Designing a nanobody against a BrnT family toxin

The target is a BrnT family toxin from Rhodobacterales: MRFSWDEAKREAVLAKHGIDFVDILPMFAGRLLVIPSHRDEPRWLAIGMVDGLEYAVVFTRRGDELRLISARRAKRNERRHYHAHEP

The starting nanobody, numbered sequentially like the target: QVQLVQSGGGLVQAGGSLRLSCAASVRTFSNYVMGWYRQAPGKQRELVADIFPGGFPMYADSGKGRFTISRDNAKNTVYLQMNRLKPEDTAVYYCHAQNILDTSTGAWGQGTQVTVSS

Predicted complex (target, then binder):
Amino acid sequence: MRFSWDEAKREAVLAKHGIDFVDILPMFAGRLLVIPSHRDEPRWLAIGMVDGLEYAVVFTRRGDELRLISARRAKRNERRHYHAHEP
Amino acid sequence: QVQLVQSGGGLVQAGGSLRLSCAASVRTFSNYVMGWYRQAPGKQRELVADIFPGGFPMYADSGKGRFTISRDNAKNTVYLQMNRLKPEDTAVYYCHAQNILDTSTGAWGQGTQVTVSS
């Protein structure tokens, strides 16, 4: 498995949300809540933590590629769902 | 430096089961996405399944519903349980480790042959 992204999208997300895809990667080392995002394409929404803050990342899988599509802070209901599954 | 040592595999009749194991020599196993790949003769190597440190698995279509990936972080080991095996599953299976925080290179196991006879 390898992480990838569109560099122009990385720059746009950084400018809009202050989030760099490179800095979000540690989220995938912790507990994840993963939900299918679209029914006509295999996209996923992952909720996880980086430095005590909840993030939401949209990604897709193609072969060995895990491609980051977007990243933002998790919404209130997403944070609630994430913490409700905490052991 | 990550070293991966695979075990399991072998010859099995169609419909049978095998369990593959891969032990990693690292202190920070919790930073690694572990995966299983396979390569049949004359074909490109393809992903079978991978599993994130927190235990979230993802599967390629070829083995979905028949294969289960799991990990034991206390033993630095990843497993692939393969059920209802088909001749089309015949391949060399490779364990792979990808550090989430350092994407420049991954590490590969030595490979193990799985042969499914009809």
């Amino acid at each position: 498995m390898r992480f990838s992204w569109d560099e122009a999208k990385r720059e746009a997300v950084l400018a809009k949300h202050g989030i760099d895809f490179v800095d979000i990667l540690p989220m995938f080392a912790g507990r994840l809540l993963v939900i299918p995002s679209h029914r006509d394409e295999p996209r996923w929404l992952a909720i996880g933590m980086v430095d005590g803050l909840e993030y939401a990342v949209v990604f897709t899988r193609r072969g060995d590629e895990l491609r980051l599509i977007s990243a933002r802070r998790a919404k209130r209901n997403e944070r609630r769902h994430y913490h409700a599954h905490e052991p | 430096q990550v070293q991966l040592v695979q075990s399991g595999g072998g010859l099995v009749q169609a419909g049978g089961s095998l369990r593959l194991s891969c032990a990693a020599s690292v202190r920070t196993f919790s930073n690694y996405v572990m995966g299983w790949y396979r390569q049949a003769p004359g074909k490109q190597r393809e992903l079978v399944a991978d599993i994130f440190p927190g235990g979230f698995p993802m599967y390629a279509d070829s083995g979905k519903g028949r294969f289960t990936i799991s990990r034991d972080n206390a033993k630095n080991t990843v497993y692939l349980q393969m059920n209802r095996l088909k001749p089309e599953d015949t391949a060399v299976y490779y364990c792979h480790a990808q550090n989430i925080l350092d994407t420049s290179t991954g590490a590969w196991g030595q490979g193990t042959q799985v042969t499914v006879s009809s």

Every structure and effect described here comes from computational prediction, not measurement.

Problem: The starting nanobody is the template, the best design so far. Is it true that M58->R in its CDR2 would leave predicted binding unaffected?

Solution: No, predicted binding drops sharply. Binder M58 lies against target W44, F59 and R61, whereas the arginine design has no reliable pose. A positive charge probably suits neither the aromatic rings nor the like-charged R61.

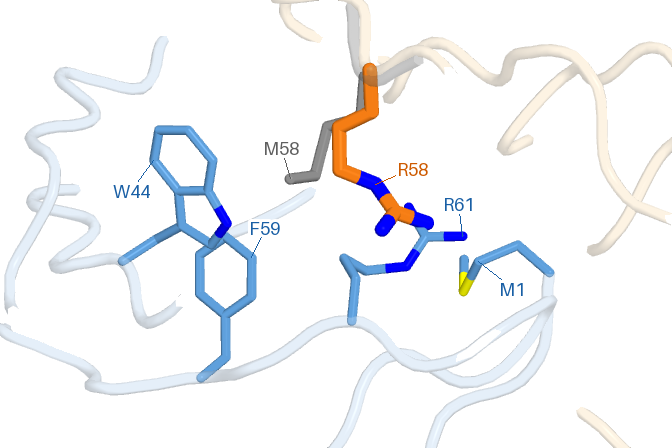
M58->R overlaid on the template's pose near target W44, F59 and R61, with the old side chain gray, the new one orange and target residues blue. In every panel, a dashed line is a polar contact in that particular model; the description keeps to bonds found in a majority of the models.

Problem: Is the design with Q98->M in CDR3 predicted to bind more strongly than the template?

Solution: Yes, more strongly. The glutamine only grazes target M1, while methionine settles against both M1 and F3, and binder T103 also gains contact with target F3. A flexible, nonpolar side chain seems to suit this greasy stretch of strand. This design becomes the template.

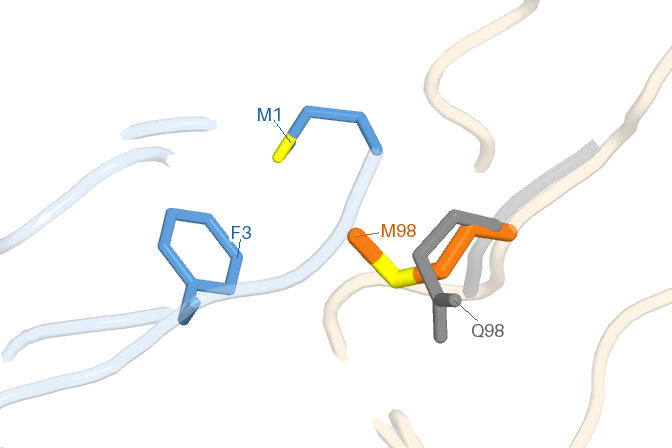
Q98->M beside target M1 and F3.

Problem: Up, down or flat: how does T103->N in CDR3 affect predicted binding?

Solution: Up. Threonine simply rests on target F3. Asparagine keeps that contact, hydrogen-bonds to the F3 backbone and reaches target L25. These gains apparently outweigh binder F52 losing touch with target L32. The change joins the template.

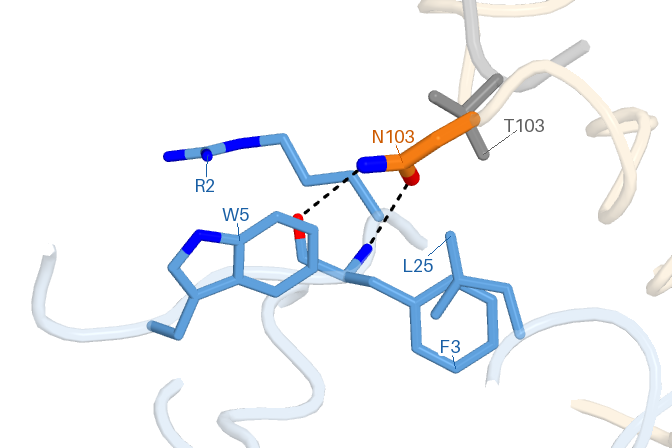
T103->N with target R2, F3, W5 and L25.

Problem: What does M98->Q do to the nanobody's predicted affinity?

Solution: It lowers it. The restored glutamine touches target M1 and R2 but misses F3, and binder F52 regaining target L32 does not compensate. This supports the idea that nonpolar contact with F3 is what methionine contributes. The template keeps M98.

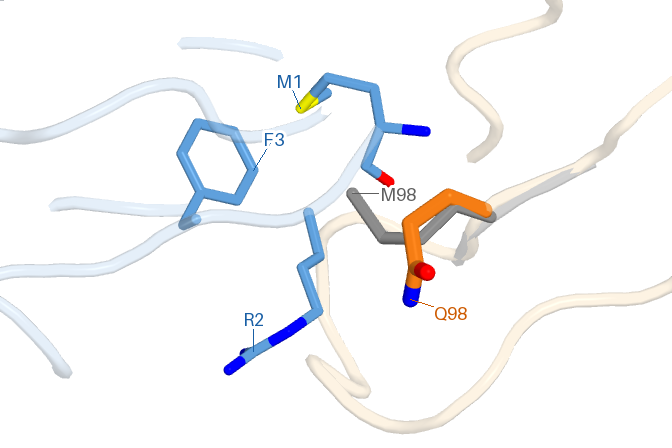
M98->Q with target M1, R2 and F3.

Problem: True or false: with I100->F in CDR3, the nanobody is predicted to bind less well than the template.

Solution: True, far less well. Binder I100 nestles between target F3 and the helix residues L25, F28 and A29. With phenylalanine, no dependable binding mode emerges. The ring is just as nonpolar in character but is probably too bulky for this space.

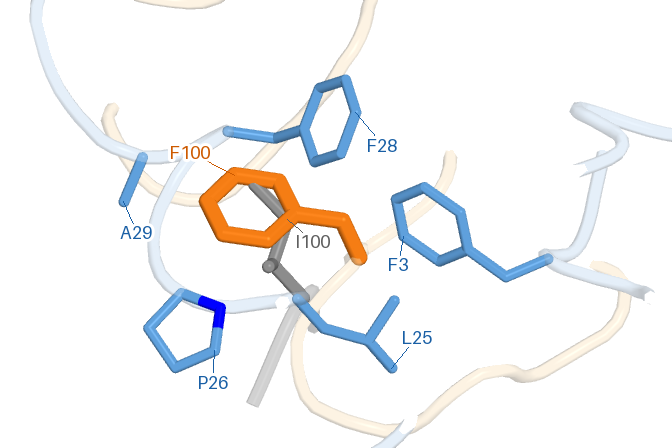
I100->F among target F3, L25, P26, F28 and A29.

Problem: Summarise the predicted binding consequence of N31->T in CDR1.

Solution: Essentially unaltered binding. Neither side chain makes lasting contact with the target, so there is little to gain or lose. The template stays as it is.

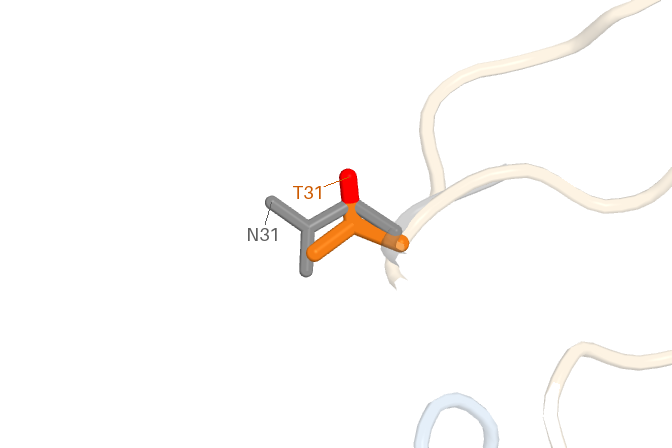
N31->T, with no target residue near enough to show.

Problem: Is it true that G106->S in CDR3 would leave predicted binding unaffected?

Solution: Yes, essentially unaffected. Neither glycine nor serine steadily engages the target, and the loop seems to accommodate the small added side chain. The change is not kept.

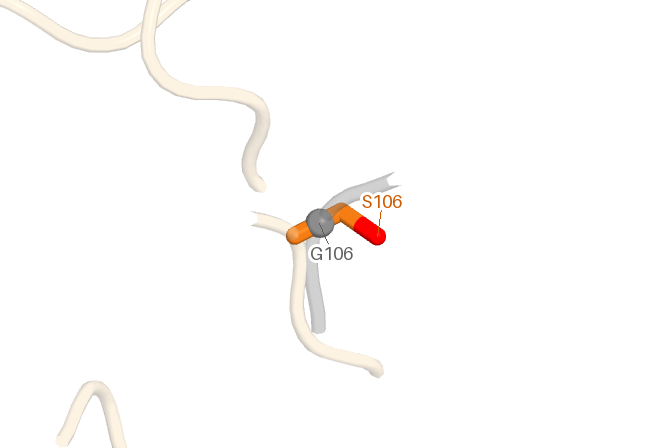
G106->S, with no target residue close enough to draw.

Problem: Is the I100->T design predicted to be a stronger binder than the template?

Solution: No, much weaker. Threonine still touches target F3 and F28 but gives up L25 and A29. Binder L47, P53 and H96 pick up contacts with target R61, F28 and M1 respectively, without making up the loss. A shorter, more polar side chain probably fills this nonpolar hollow poorly, and I100 stays.

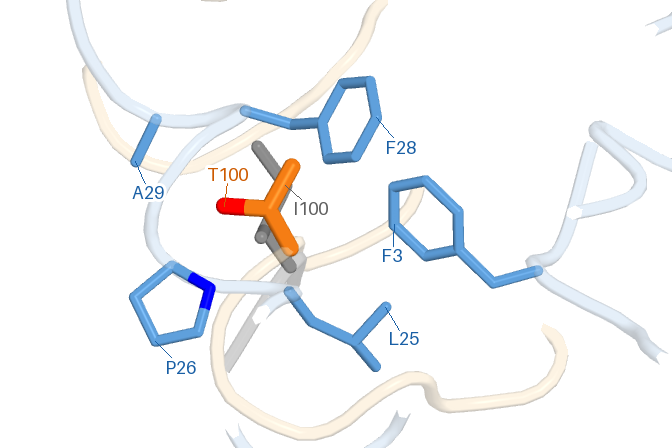
I100->T among target F3, L25, P26, F28 and A29.

Problem: Up, down or flat: how does S30->L in CDR1 affect predicted binding?

Solution: Flat. Serine and leucine both merely brush target A29, so the extra nonpolar bulk appears to find nothing to bury itself against. The template keeps serine.

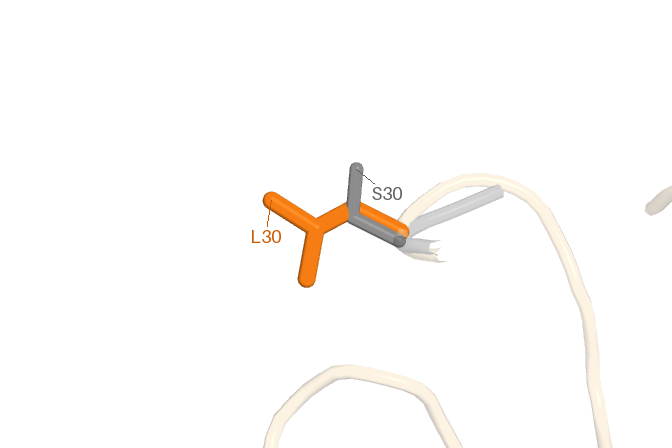
S30->L, with no target residue near enough to show.

Problem: What does F52->W in CDR2 do to predicted affinity?

Solution: It lowers it greatly. In the template, binder F52 sits among target M1, F3, F28 and L66, an entirely nonpolar group. The tryptophan design cannot be placed on the target with confidence, which suggests that the larger double ring does not fit. F52 stays.

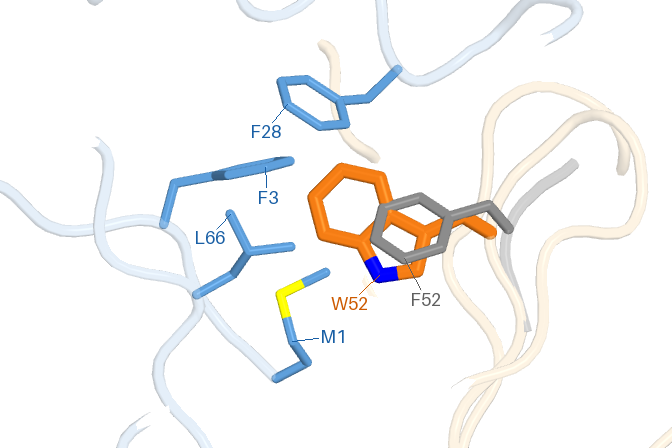
F52->W overlaid on the template's pose, with target M1, F3, F28 and L66.

Problem: True or false: with G54->S in CDR2, the nanobody is predicted to bind less well than the template.

Solution: False, it is expected to bind about as well. Glycine skims target A29 and G30, and serine skims G30, R31 and L32. Trading one set of glancing contacts for another seems to matter little, and the template is unchanged.

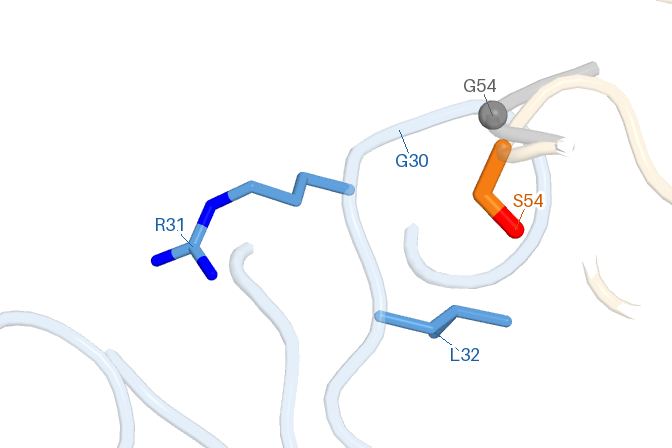
G54->S beside target G30, R31 and L32.

Problem: Summarise the predicted binding consequence of N103->W.

Solution: Greatly reduced binding. Asparagine hydrogen-bonds to the backbone of target F3 and rests against F3 and L25, while tryptophan leaves the complex without a trustworthy pose. The big ring probably crowds the site and cannot reproduce the amide's bond. N103 is retained.

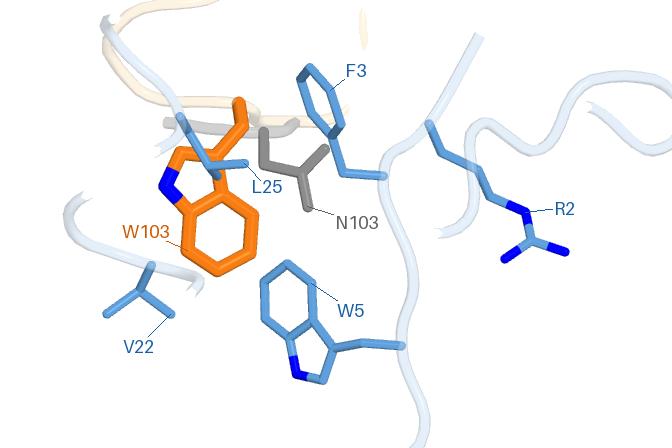
N103->W with target R2, F3, W5, V22 and L25.

Problem: Is it true that F52->Y would leave predicted binding unaffected?

Solution: No, predicted binding falls steeply. Tyrosine adds only a hydroxyl to the ring that contacts target M1, F3, F28 and L66, yet no convincing pose remains. Like tryptophan, it brings extra size and a polar group to what seems a snug, oily pocket. The template keeps F52.

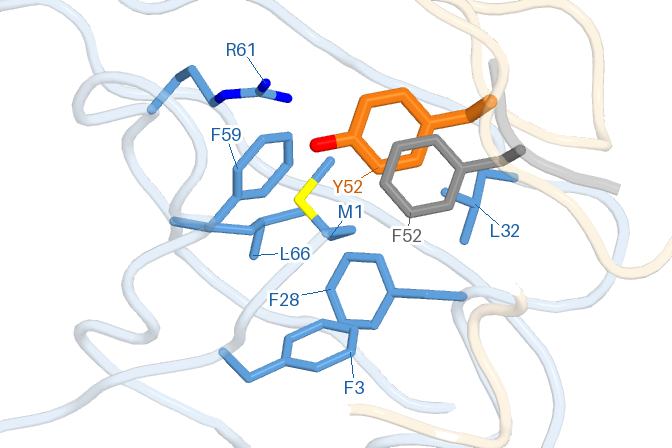
F52->Y with nearby target residues including M1, F3, F28 and L66.

Problem: Is the design with F56->P in CDR2 predicted to bind more strongly than the template?

Solution: No, far more weakly. Both residues touch target V34, while binder D50 loses contact with target M1 and binder F52 gains target L32. These shifts hardly explain so large a drop. Proline removes the aromatic ring and, directly before binder P57, may also distort the loop. It is not adopted.

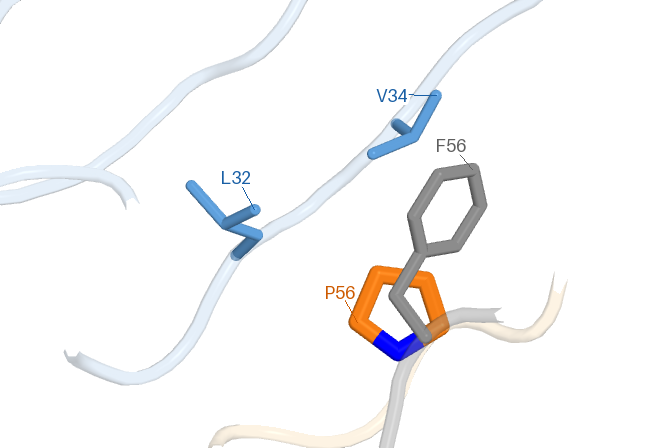
F56->P beside target L32 and V34.

Problem: Up, down or flat: how does M98->Y affect predicted binding?

Solution: Down. Tyrosine keeps methionine's contacts with target M1 and F3 and adds R2, so the contacts alone do not explain the decline. A rigid ring with a polar tip may fit less comfortably than a pliable nonpolar chain. M98 stays.

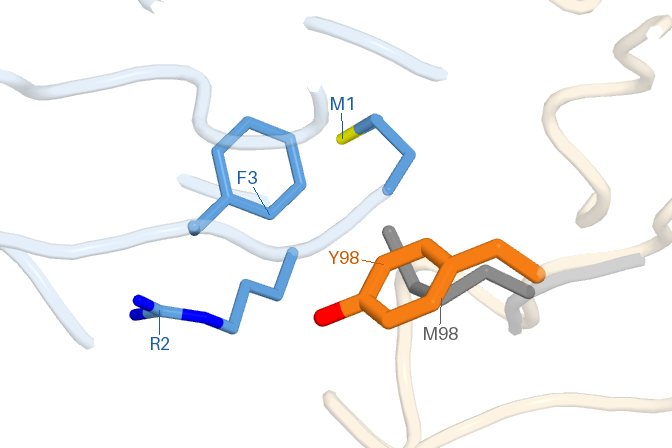
M98->Y with target M1, R2 and F3.

Problem: What does P57->A in CDR2 do to predicted affinity?

Solution: It raises it. Neither residue makes steady contact with the target, but the neighbouring binder F56 now reaches target F59. The benefit is probably indirect, with the removal of proline letting the loop settle its ring more favorably. This design becomes the template.

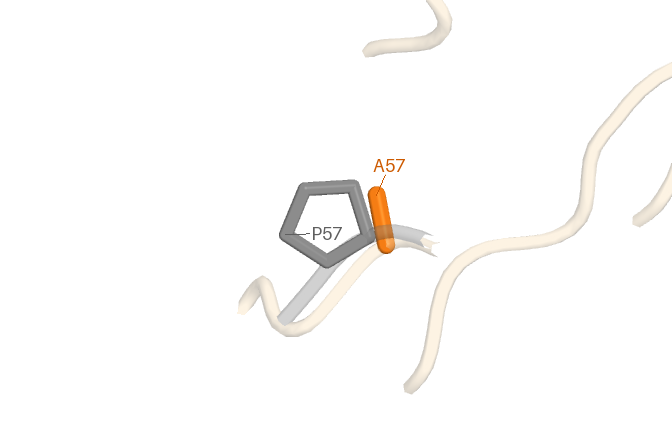
P57->A, with no target residue close enough to draw.

Problem: True or false: with I100->A, the nanobody is predicted to bind less well than the template.

Solution: True, by a wide margin. Alanine reaches only target A29, losing F3, L25 and F28, and binder F56 slips off target L32. Since phenylalanine and threonine also fare badly here, the hollow seems to need both the size and the nonpolar character of isoleucine, which stays.

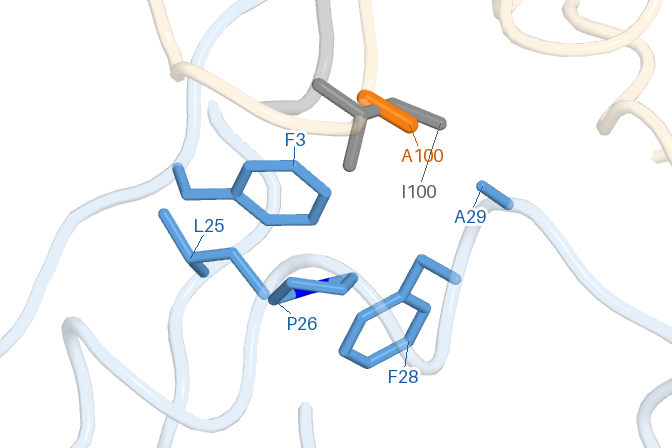
I100->A among target F3, L25, P26, F28 and A29.

Problem: Summarise the predicted binding consequence of F56->Y.

Solution: Essentially unaltered binding. Phenylalanine touches target L32, V34 and F59, and tyrosine keeps only V34, so the contacts do not account for the tie. This position apparently accepts a hydroxyl on its ring, unlike binder position 52. The template keeps F56.

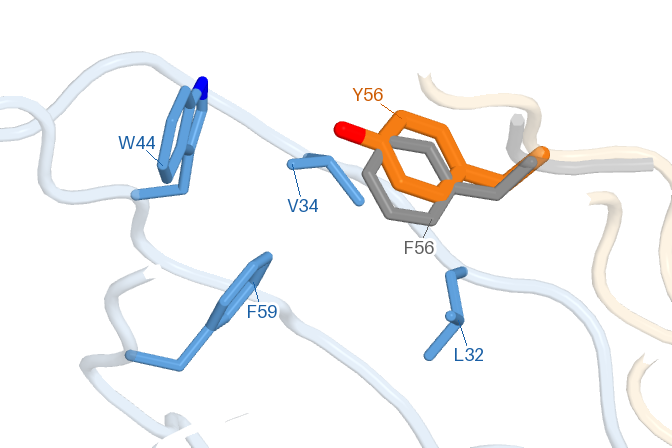
F56->Y with target L32, V34, W44 and F59.

Problem: Is it true that N31->I would leave predicted binding unaffected?

Solution: Yes, essentially unaffected. Both asparagine and isoleucine make only marginal contact with target A29. As with threonine earlier, the side chain seems too peripheral to matter, and the change is not kept.

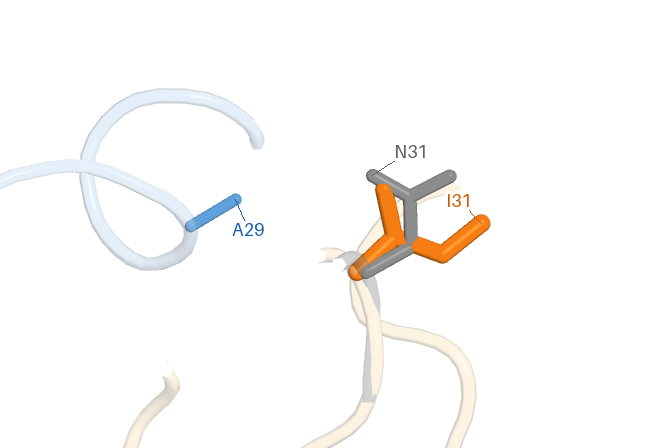
N31->I near target A29.

The best design overall carries Q98->M + T103->N + P57->A. It has a confidently modelled interface and is predicted to bind far better than the starting nanobody.

Its sequence is: QVQLVQSGGGLVQAGGSLRLSCAASVRTFSNYVMGWYRQAPGKQRELVADIFPGGFAMYADSGKGRFTISRDNAKNTVYLQMNRLKPEDTAVYYCHAMNILDNSTGAWGQGTQVTVSS

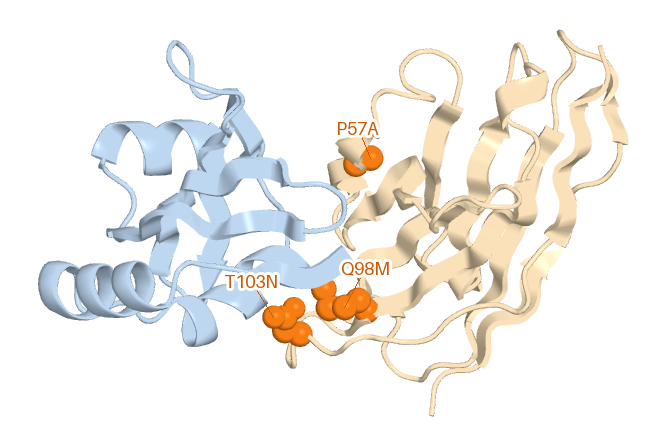
The final complex, with the target pale blue, the nanobody pale orange and the side chains that differ from the start as orange spheres.

The predictions favor a binder that covers this target's nonpolar surface with closely fitted side chains. In CDR3, that means isoleucine at 100 between target F3 and the helix, flexible methionine at 98 against target M1 and F3, and asparagine at 103 to hydrogen-bond with the target F3 backbone. In CDR2, they favor phenylalanine at 52 among target M1, F3, F28 and L66, methionine at 58 against target W44, F59 and R61, an aromatic ring at 56 over target V34, and alanine over proline at 57.

The modelled interface also includes a salt bridge from binder D50 to target R61 and a hydrogen bond from binder Y37 to the target M1 backbone, though neither binder residue is varied here.

The predictions argue against larger rings at binder position 52, bulky rings at 100 and 103, smaller or more polar residues at 100, glutamine or tyrosine at 98, arginine at 58 and proline at 56. The changes tried at binder positions 30, 31, 54 and 106, which touch the target faintly or not at all, make little predicted difference.